A tyrosine, set among charged and small nonpolar side chains on a helix, is the landmark of this site on a TraR/DksA family transcriptional regulator from an Anaerolineae bacterium. The binder is a miniprotein of 65 residues in two helices. All structures and binding changes here come from a computer model that judges predicted interfaces, and none is measured.

Target sequence: MANERERLEQERRRTEEEIARLRSYLETELERGAGEDEDAPDTAADIYEREKTLALIRTLEDKLASIEHALHSTVVGRYGICERCGKEIEPGRLEIMPHTTLCVRCQAEVERQLGRRRPRSEDDDR

Starting binder: SNSEYKEFLAKMITMLEQMQDIIIKLIDNLEKRDSPKSKKIRKILNENLDVIREIKIEALEELEQ

Computed backbone of the complex, before any changes:
């Protein structure tokens, strides 16, 4: 209970610090607005690195929103309870992802029902 | 024990879920670029995503036993 809140607050702080690091990295190493990048075309590696960094930042921002939700769940006494099926979330899942609101089964079901893009785009796979 | 095995599976599924999320976001970003270089990268990433999905399905089935 107190440990849950303390863990989530620590995770929030670490996540905020990582976002700041990645934004600084993006600004100083990848965007390089006034410097060497303005005249040269982007390489595949440049494109990959920038888009990967942006994806990581988005992932961490989503994590912050989930941490806020999980912190609220600790206040109302519902932390660690799957919001979809009402069962306890697996302890191992909470160890890896303390901010999660769904058990592994319900998360997989939501992913299936939301209609992920079909793997192996038929346009280019063959 | 059975309990330890199920905890291992839950951890593995959760870590694969996190990897999957990052790959999906990266694919989405690369689709916006619409270049031959990004298209090749997307193809590789989609193949990796397929493998991850297969492993997750197998682990979920095993967890249900």
């Amino acid at each position: 209970m107190a440990n849950e809140r303390e863990r989530l607050e620590q995770e929030r702080r670490r996540t905020e610090e990582e976002i700041a690091r990645l934004r600084s990295y993006l600004e100083t190493e990848l965007e390089r607005g006034a410097g060497e990048d303005e005249d040269a075309p982007d390489t595949a590696a440049d494109i990959y690195e920038r888009e990967k960094t942006l994806a990581l930042i988005r992932t961490l921002e989503d994590k912050l929103a989930s941490i806020e939700h999980a912190l609220h769940s600790t206040v109302v006494g519902r932390y660690g309870i799957c919001e979809r099926c009402g069962k306890e979330i697996e302890p191992g899942r909470l160890e890896i992802m303390p901010h999660t609101t769904l058990c592994v089964r319900c998360q997989a079901e939501v992913e299936r029902q939301l209609g992920r893009r079909r793997p192996r785009s038929e346009d280019d796979d063959r | 024990s059975n309990s330890e095995y199920k905890e291992f599976l839950a951890k593995m599924i959760t870590m694969l879920e996190q990897m999957q999320d990052i790959i999906i976001k990266l694919i989405d970003n690369l689709e916006k670029r619409d270049s031959p270089k990004s298209k090749k990268i997307r193809k590789i990433l989609n193949e990796n995503l397929d493998v991850i999905r297969e492993i997750k399905i197998e682990a979920l089935e095993e967890l249900e036993q």

The binder's first helix runs from a patch around the target's Arg93 and Ile96 to the helix bearing that tyrosine, Tyr48. Each variant mutates the binder and is compared with the reference, the best design so far.

## Variant 1: K25Q, K43Y

The binder's Lys25 lies against the target's Ala55, Arg58 and Thr59 and forms a salt bridge with Asp62, while its Lys43 has no steady contact. This variant is expected to be a weaker binder.

Gln25 keeps only the Ala55 contact, and Tyr43 finds no partner. Lysine's reach and charge probably outweigh its repulsion from Arg58, though the two mutations are not separated.

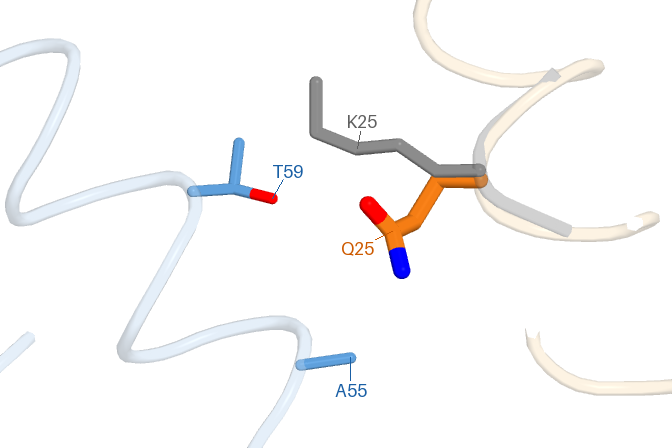
K25Q near the target's Ala55 and Thr59, with the old binder laid onto the new pose, the old side chain gray, the new one orange and target residues blue. Here and below, any dashes link polar atoms that lie close in one sampled model; some don't hold up in repeat predictions, and the text doesn't count them.

## Variant 2: A10V, D28E

Ala10 of the binder touches the target's Glu90, and Asp28 only grazes the target's Arg58. Stronger binding is expected, and this variant becomes the reference, with both mutations carried forward.

Val10 adds contacts with the target's Gly92 and Arg93. Glu28, one carbon longer than aspartate, forms a salt bridge with Arg58. Better filling and longer reach could each contribute.

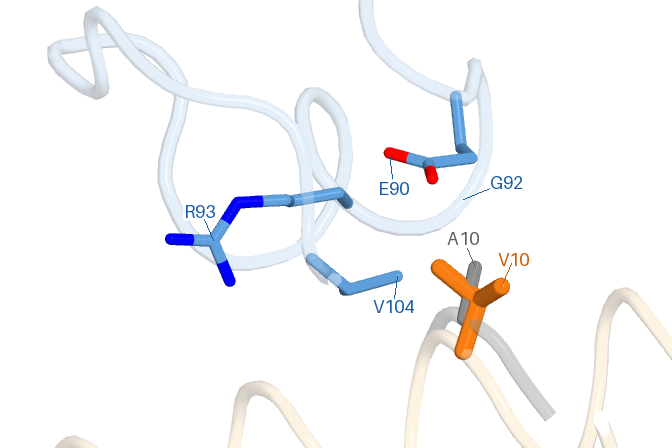
A10V beside the target's Glu90, Gly92, Arg93 and Val104.

## Variant 3: L16Y, E17M, I41G

The binder's Leu16 has no steady contact. Its Glu17 pairs with the target's Arg93, touches Gln107 and sits near the like-charged Glu111, and its Ile41 rests on the target's Ala44, Ile47 and Tyr48. The result is expected to be a much weaker binder.

The model cannot place it reliably, so no new contacts can be read. Glycine may destabilize the second helix, methionine cannot form a salt bridge, and tyrosine may crowd the fold.

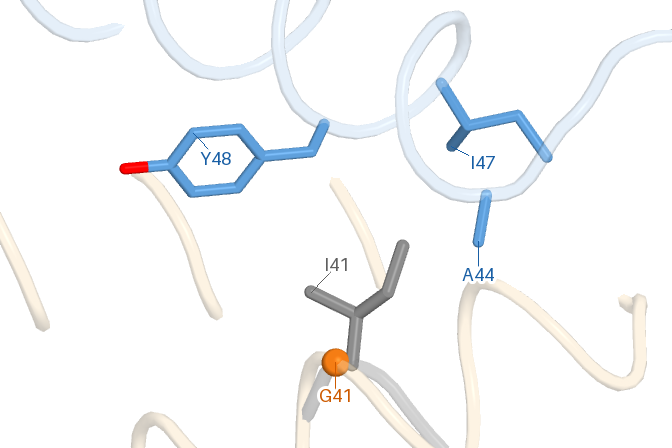
I41G near the target's Ala44, Ile47 and Tyr48, with the variant laid onto the earlier design's pose.

## Variant 4: R33L, I41A

The binder's Arg33 touches the target's Ile47 and pairs with Glu51, close to the positive Arg50. Ile41 meets the same three target residues as before. Predicted binding hardly changes, so the reference stays.

Leu33 retains Ile47, Ala41 just brushes Tyr48, and the binder's Leu30 now reaches Tyr48. That new packing may offset the losses, as may relief from the repulsion with Arg50.

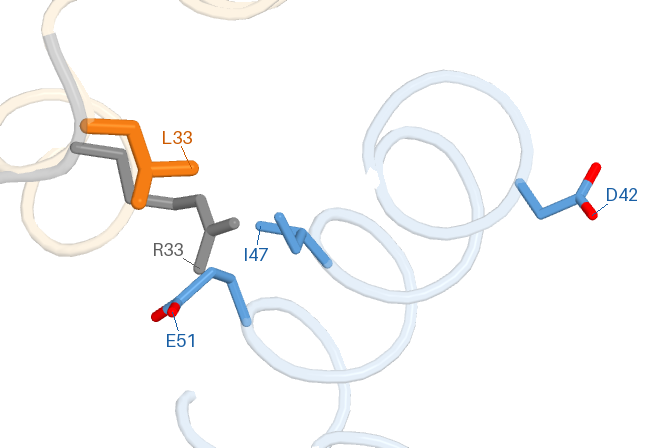
R33L near the target's Asp42, Ile47 and Glu51.

## Variant 5: E7Y, Q18M, K37L

Glu7 of the binder sits near a like charge, the target's Glu95, and Gln18 touches the target's Met97. The binder's Lys37 hydrogen-bonds to the backbone of the target's Asp42 and touches Ile47. This variant is expected to bind about as well as the reference.

Tyr7 lies on the target's Pro91 and Gly92 and hydrogen-bonds to Glu95, Met18 keeps Met97, and Leu37 meets Ala44. The binder's Ile41 loses its contacts, so gains at one end may cancel losses at the other.

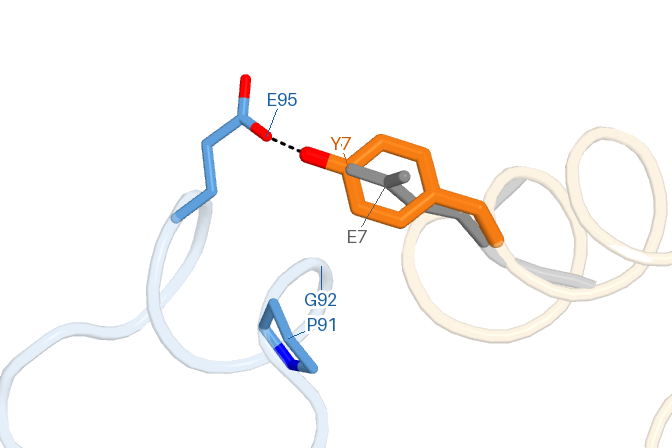
E7Y beside the target's Pro91, Gly92 and Glu95.

## Variant 6: I24F, R33W

The binder's Ile24 has no steady partner, whereas Arg33 engages the target's Ile47 and Glu51. A far weaker binder is expected.

Phe24 reaches the target's Pro119, but Trp33 makes no lasting contact. The binder's Ile22 leaves the target's Leu56, and Lys25 leaves Ala55 and Arg58. Since leucine at 33 is tolerated in variant 4, the bulk of one or both rings is a likelier cause than the lost charge.

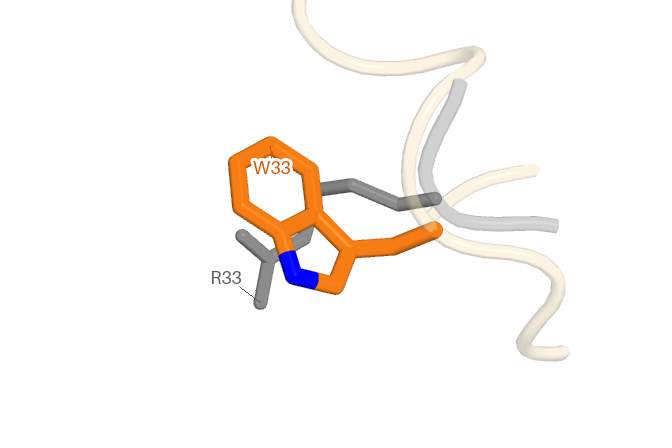
R33W, with the old binder laid onto the new pose and no target residue close enough to draw.

## Variant 7: E17T, I41M

The binder's Glu17 meets the target's Arg93 and Gln107, and its Ile41 meets Ala44, Ile47 and Tyr48. Predicted binding is essentially level with the reference.

Met41 keeps all three contacts, while Thr17 keeps only Gln107 and the binder's Gln18 slips off the target's Met97. The Arg93 salt bridge seems dispensable, perhaps because removing it also ends the repulsion from the target's Glu111.

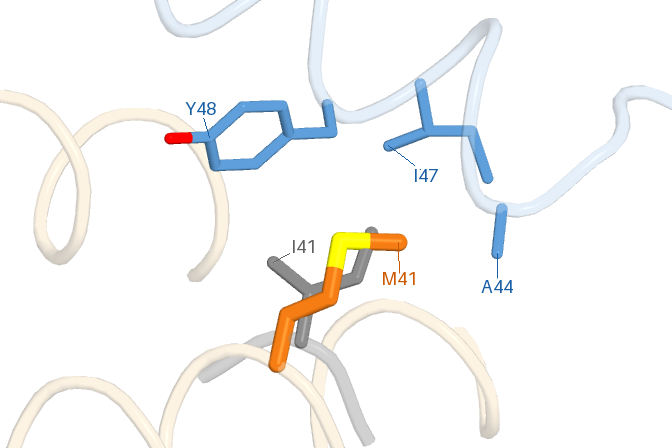
I41M against the target's Ala44, Ile47 and Tyr48.

## Variant 8: D21W, L26F, L49R

In the binder, Asp21 skims the target's Thr59, Leu26 nestles against the target's Tyr48, Glu51 and Lys52, and Leu49 has no steady contact. This variant is expected to be a much weaker binder.

The binder shifts position. Trp21 lies on the target's Thr59 and Asp62, Phe26 touches only Ala55, and Arg49 has no partner. The binder's Ile22 and Lys25 lose the same contacts as in variant 6. Large rings may pry the helices apart, although arginine could also disturb the binder's core.

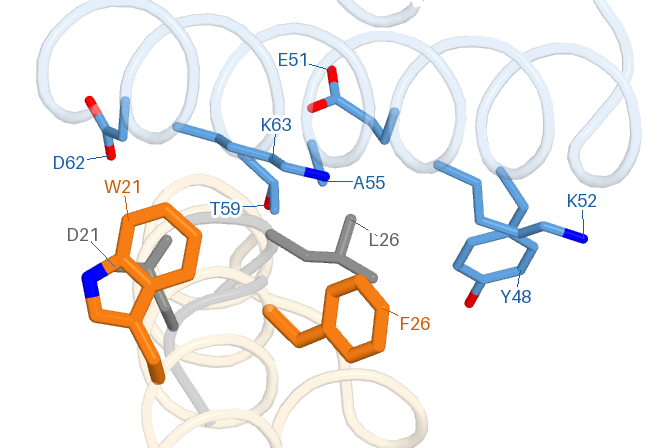
L26F and D21W with the target's Tyr48, Glu51, Lys52, Ala55, Thr59, Asp62 and Lys63.

## Variant 9: E7G, K11P

The binder's Glu7 is near the target's Glu95, while its Lys11 pairs with Glu95 and lies on Gly92 and Ile96. Neither a stronger nor a weaker binder is expected.

Gly7 has no steady contact, and Pro11 retains Gly92 and Ile96. Losing a repulsion may balance losing an attraction. Both residues usually destabilize helices, and the contacts do not explain why that carries no apparent cost.

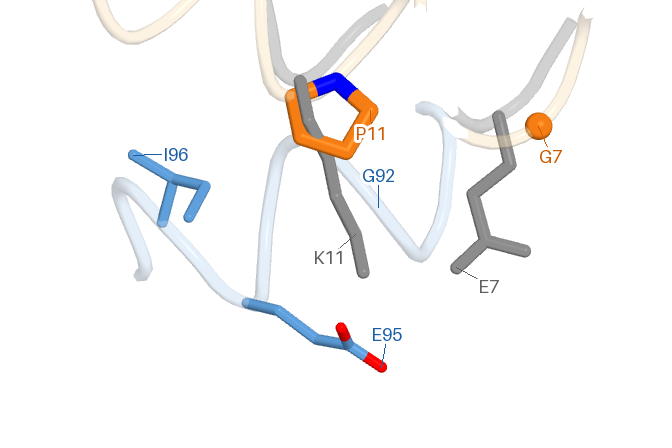
K11P and E7G near the target's Gly92, Glu95 and Ile96.

## Variant 10: K37S, N46Q

Lys37 of the binder contacts the target's Asp42 backbone and Ile47, and Asn46 has no steady partner. Expected binding stays about the same.

Ser37 barely reaches the target's Ala44, Gln46 remains free, and the binder's Ile41 loses Ala44 and Ile47. This edge of the interface appears to contribute little.

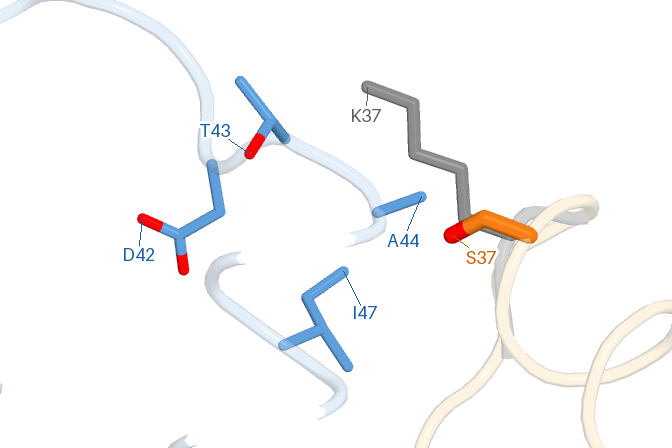
K37S near the target's Asp42, Thr43, Ala44 and Ile47.

## Variant 11: E7R, R42M, L45A

The binder's Glu7 still faces the target's Glu95, and neither Arg42 nor Leu45 contacts the target steadily. This variant is expected to be a stronger binder, and all three mutations pass into the new reference.

Arg7 touches the target's Gly92 and forms a salt bridge with Glu95, while Met42 and Ala45 have no steady contacts. Turning repulsion into attraction is a tempting explanation, but the other two mutations could act through the fold.

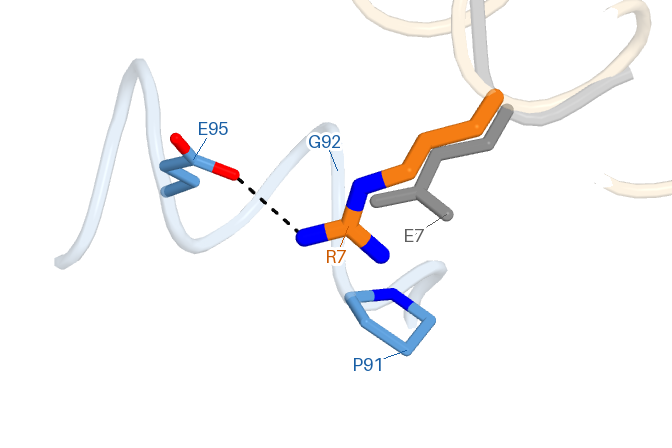
E7R beside the target's Pro91, Gly92 and Glu95.

## Variant 12: M42V, D50R

The binder's Met42 has no steady contact, and its Asp50 pairs with the target's Arg118. The predicted strength of binding is little changed.

Neither Val42 nor Arg50 holds on to the target. Arg118 lies in a loop near the chain's end, where a salt bridge may be too mobile to add much.

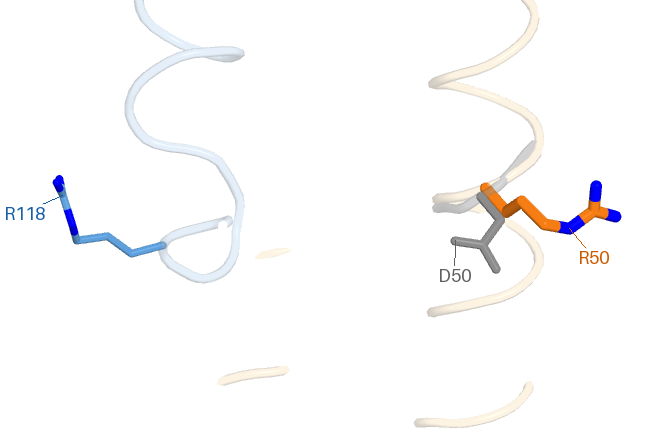
D50R near the target's Arg118.

## Variant 13: I13K, L26A

Ile13 of the binder touches the target's Val104, and Leu26 sits against the target's Tyr48 and Glu51. Much weaker binding is expected.

Lys13 still meets Val104, but Ala26 loses Tyr48 and only brushes Glu51 and Ala55. Alanine probably leaves a gap, and lysine brings charge to a nonpolar contact. With variant 8, this suggests that position 26 is sensitive to size, though it never changes alone.

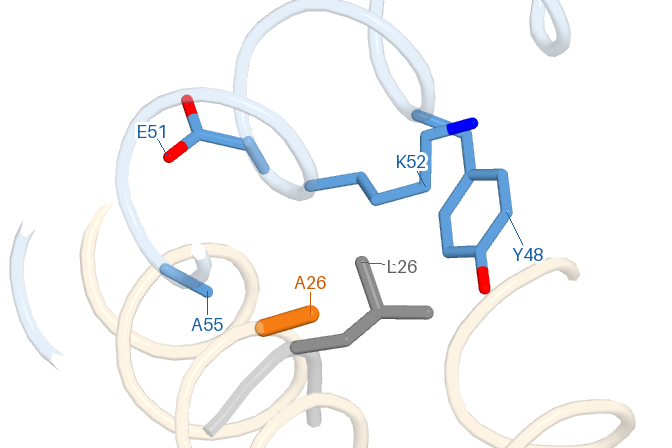
L26A near the target's Tyr48, Glu51, Lys52 and Ala55.

## Variant 14: N29T, K39Y

The binder's Asn29 lies against the target's Glu51 and hydrogen-bonds to its backbone, while Lys39 has no steady contact. The pair is expected to make a weaker binder.

Thr29 keeps those interactions and adds another hydrogen bond to Glu51, and Tyr39 finds no partner. The contacts do not account for the decline.

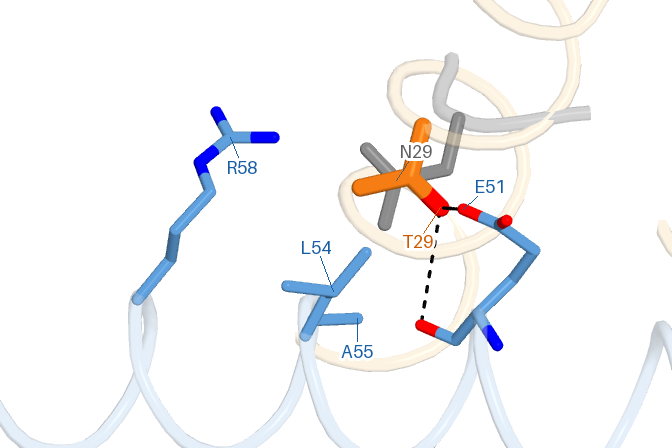
N29T beside the target's Glu51, Leu54, Ala55 and Arg58.

## Variant 15: D34E, K39R

Neither Asp34, in the binder's loop, nor Lys39 touches the target steadily. This variant is expected to be a comparable binder.

Glu34 and Arg39 also lack steady contacts, and the binder's Lys32 comes near the target's Arg58. Both mutations preserve charge outside the interface, which probably explains their small effect.

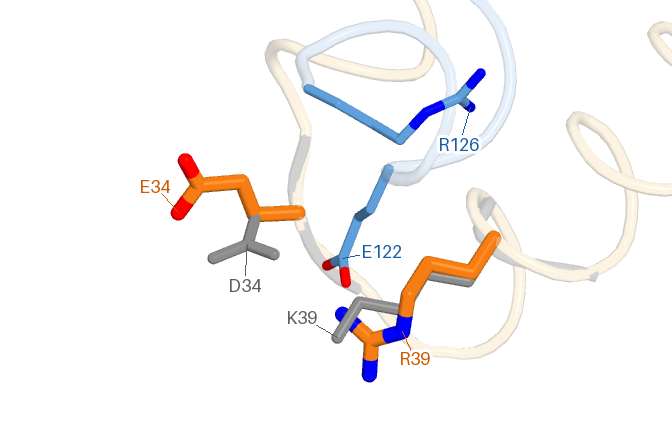
K39R and D34E, with the target's Glu122 and Arg126.

## Variant 16: R7D, E28Q

The binder's Arg7 touches the target's Gly92 and pairs with Glu95, and its Glu28 pairs with the target's Arg58. Predicted binding is about unchanged, and the reference stands.

Asp7 just grazes Gly92, Gln28 hydrogen-bonds to Arg58, and the binder's Ile22 loses the target's Thr59. Both salt bridges vanish at little apparent cost, so neither can confidently be credited with the earlier gains.

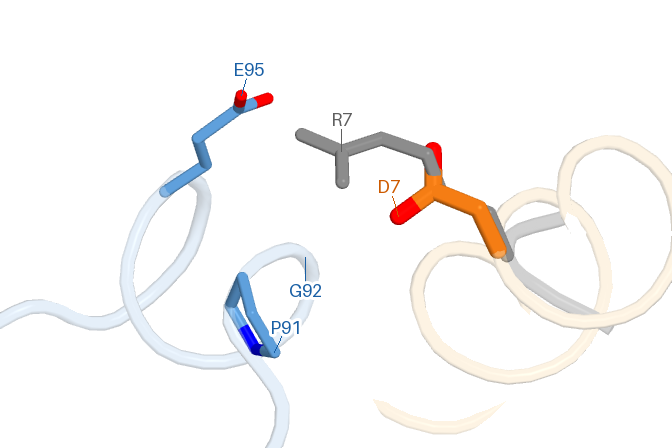
R7D near the target's Pro91, Gly92 and Glu95.

## What the target wants

The best design is variant 11, carrying E7R, A10V, D28E, R42M and L45A. Its modelled interface is confident, and it is expected to be a much stronger binder than the start.

Final binder: SNSEYKRFLVKMITMLEQMQDIIIKLIENLEKRDSPKSKKIMKIANENLDVIREIKIEALEELEQ

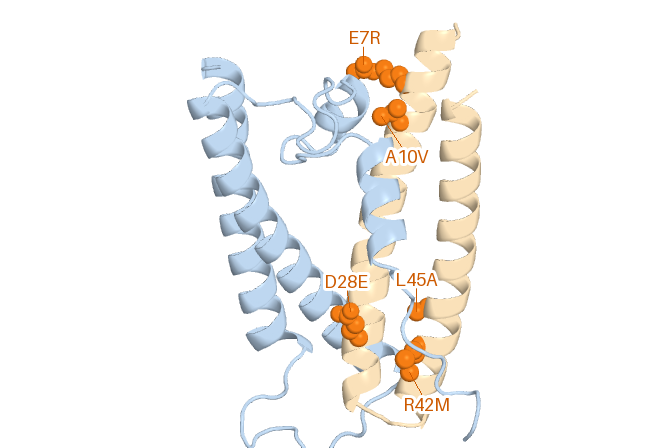
The final complex, with the target pale blue, the binder pale orange and side chains that differ from the start as orange spheres.

The predictions favor keeping the middle of the binder's first helix closely fitted: a medium aliphatic side chain such as Leu26 against the target's Tyr48, Ile22 against Leu56 and Thr59, and a long, positive Lys25 reaching Asp62. Earlier in that helix, they favor the binder's nonpolar Val10 by the target's Gly92 and Arg93, and Ile13 on Val104. The binder's Thr14 also hydrogen-bonds to Arg93 and its Met15 touches Ile96, but neither is tested.

Peripheral charges look more negotiable. The binder's Arg7 and Glu28 complement the target's Glu95 and Arg58, yet seem replaceable, as do the salt bridges from binder positions 11, 17, 33 and 50.

The largest predicted losses accompany aromatic rings at binder positions 16, 21, 24, 26 and 33, glycine at 41, and alanine at 26 with lysine at 13. These all come in combinations, so individual blame is uncertain. Overall, the predictions favor modest additions that fill space without displacing the central contacts.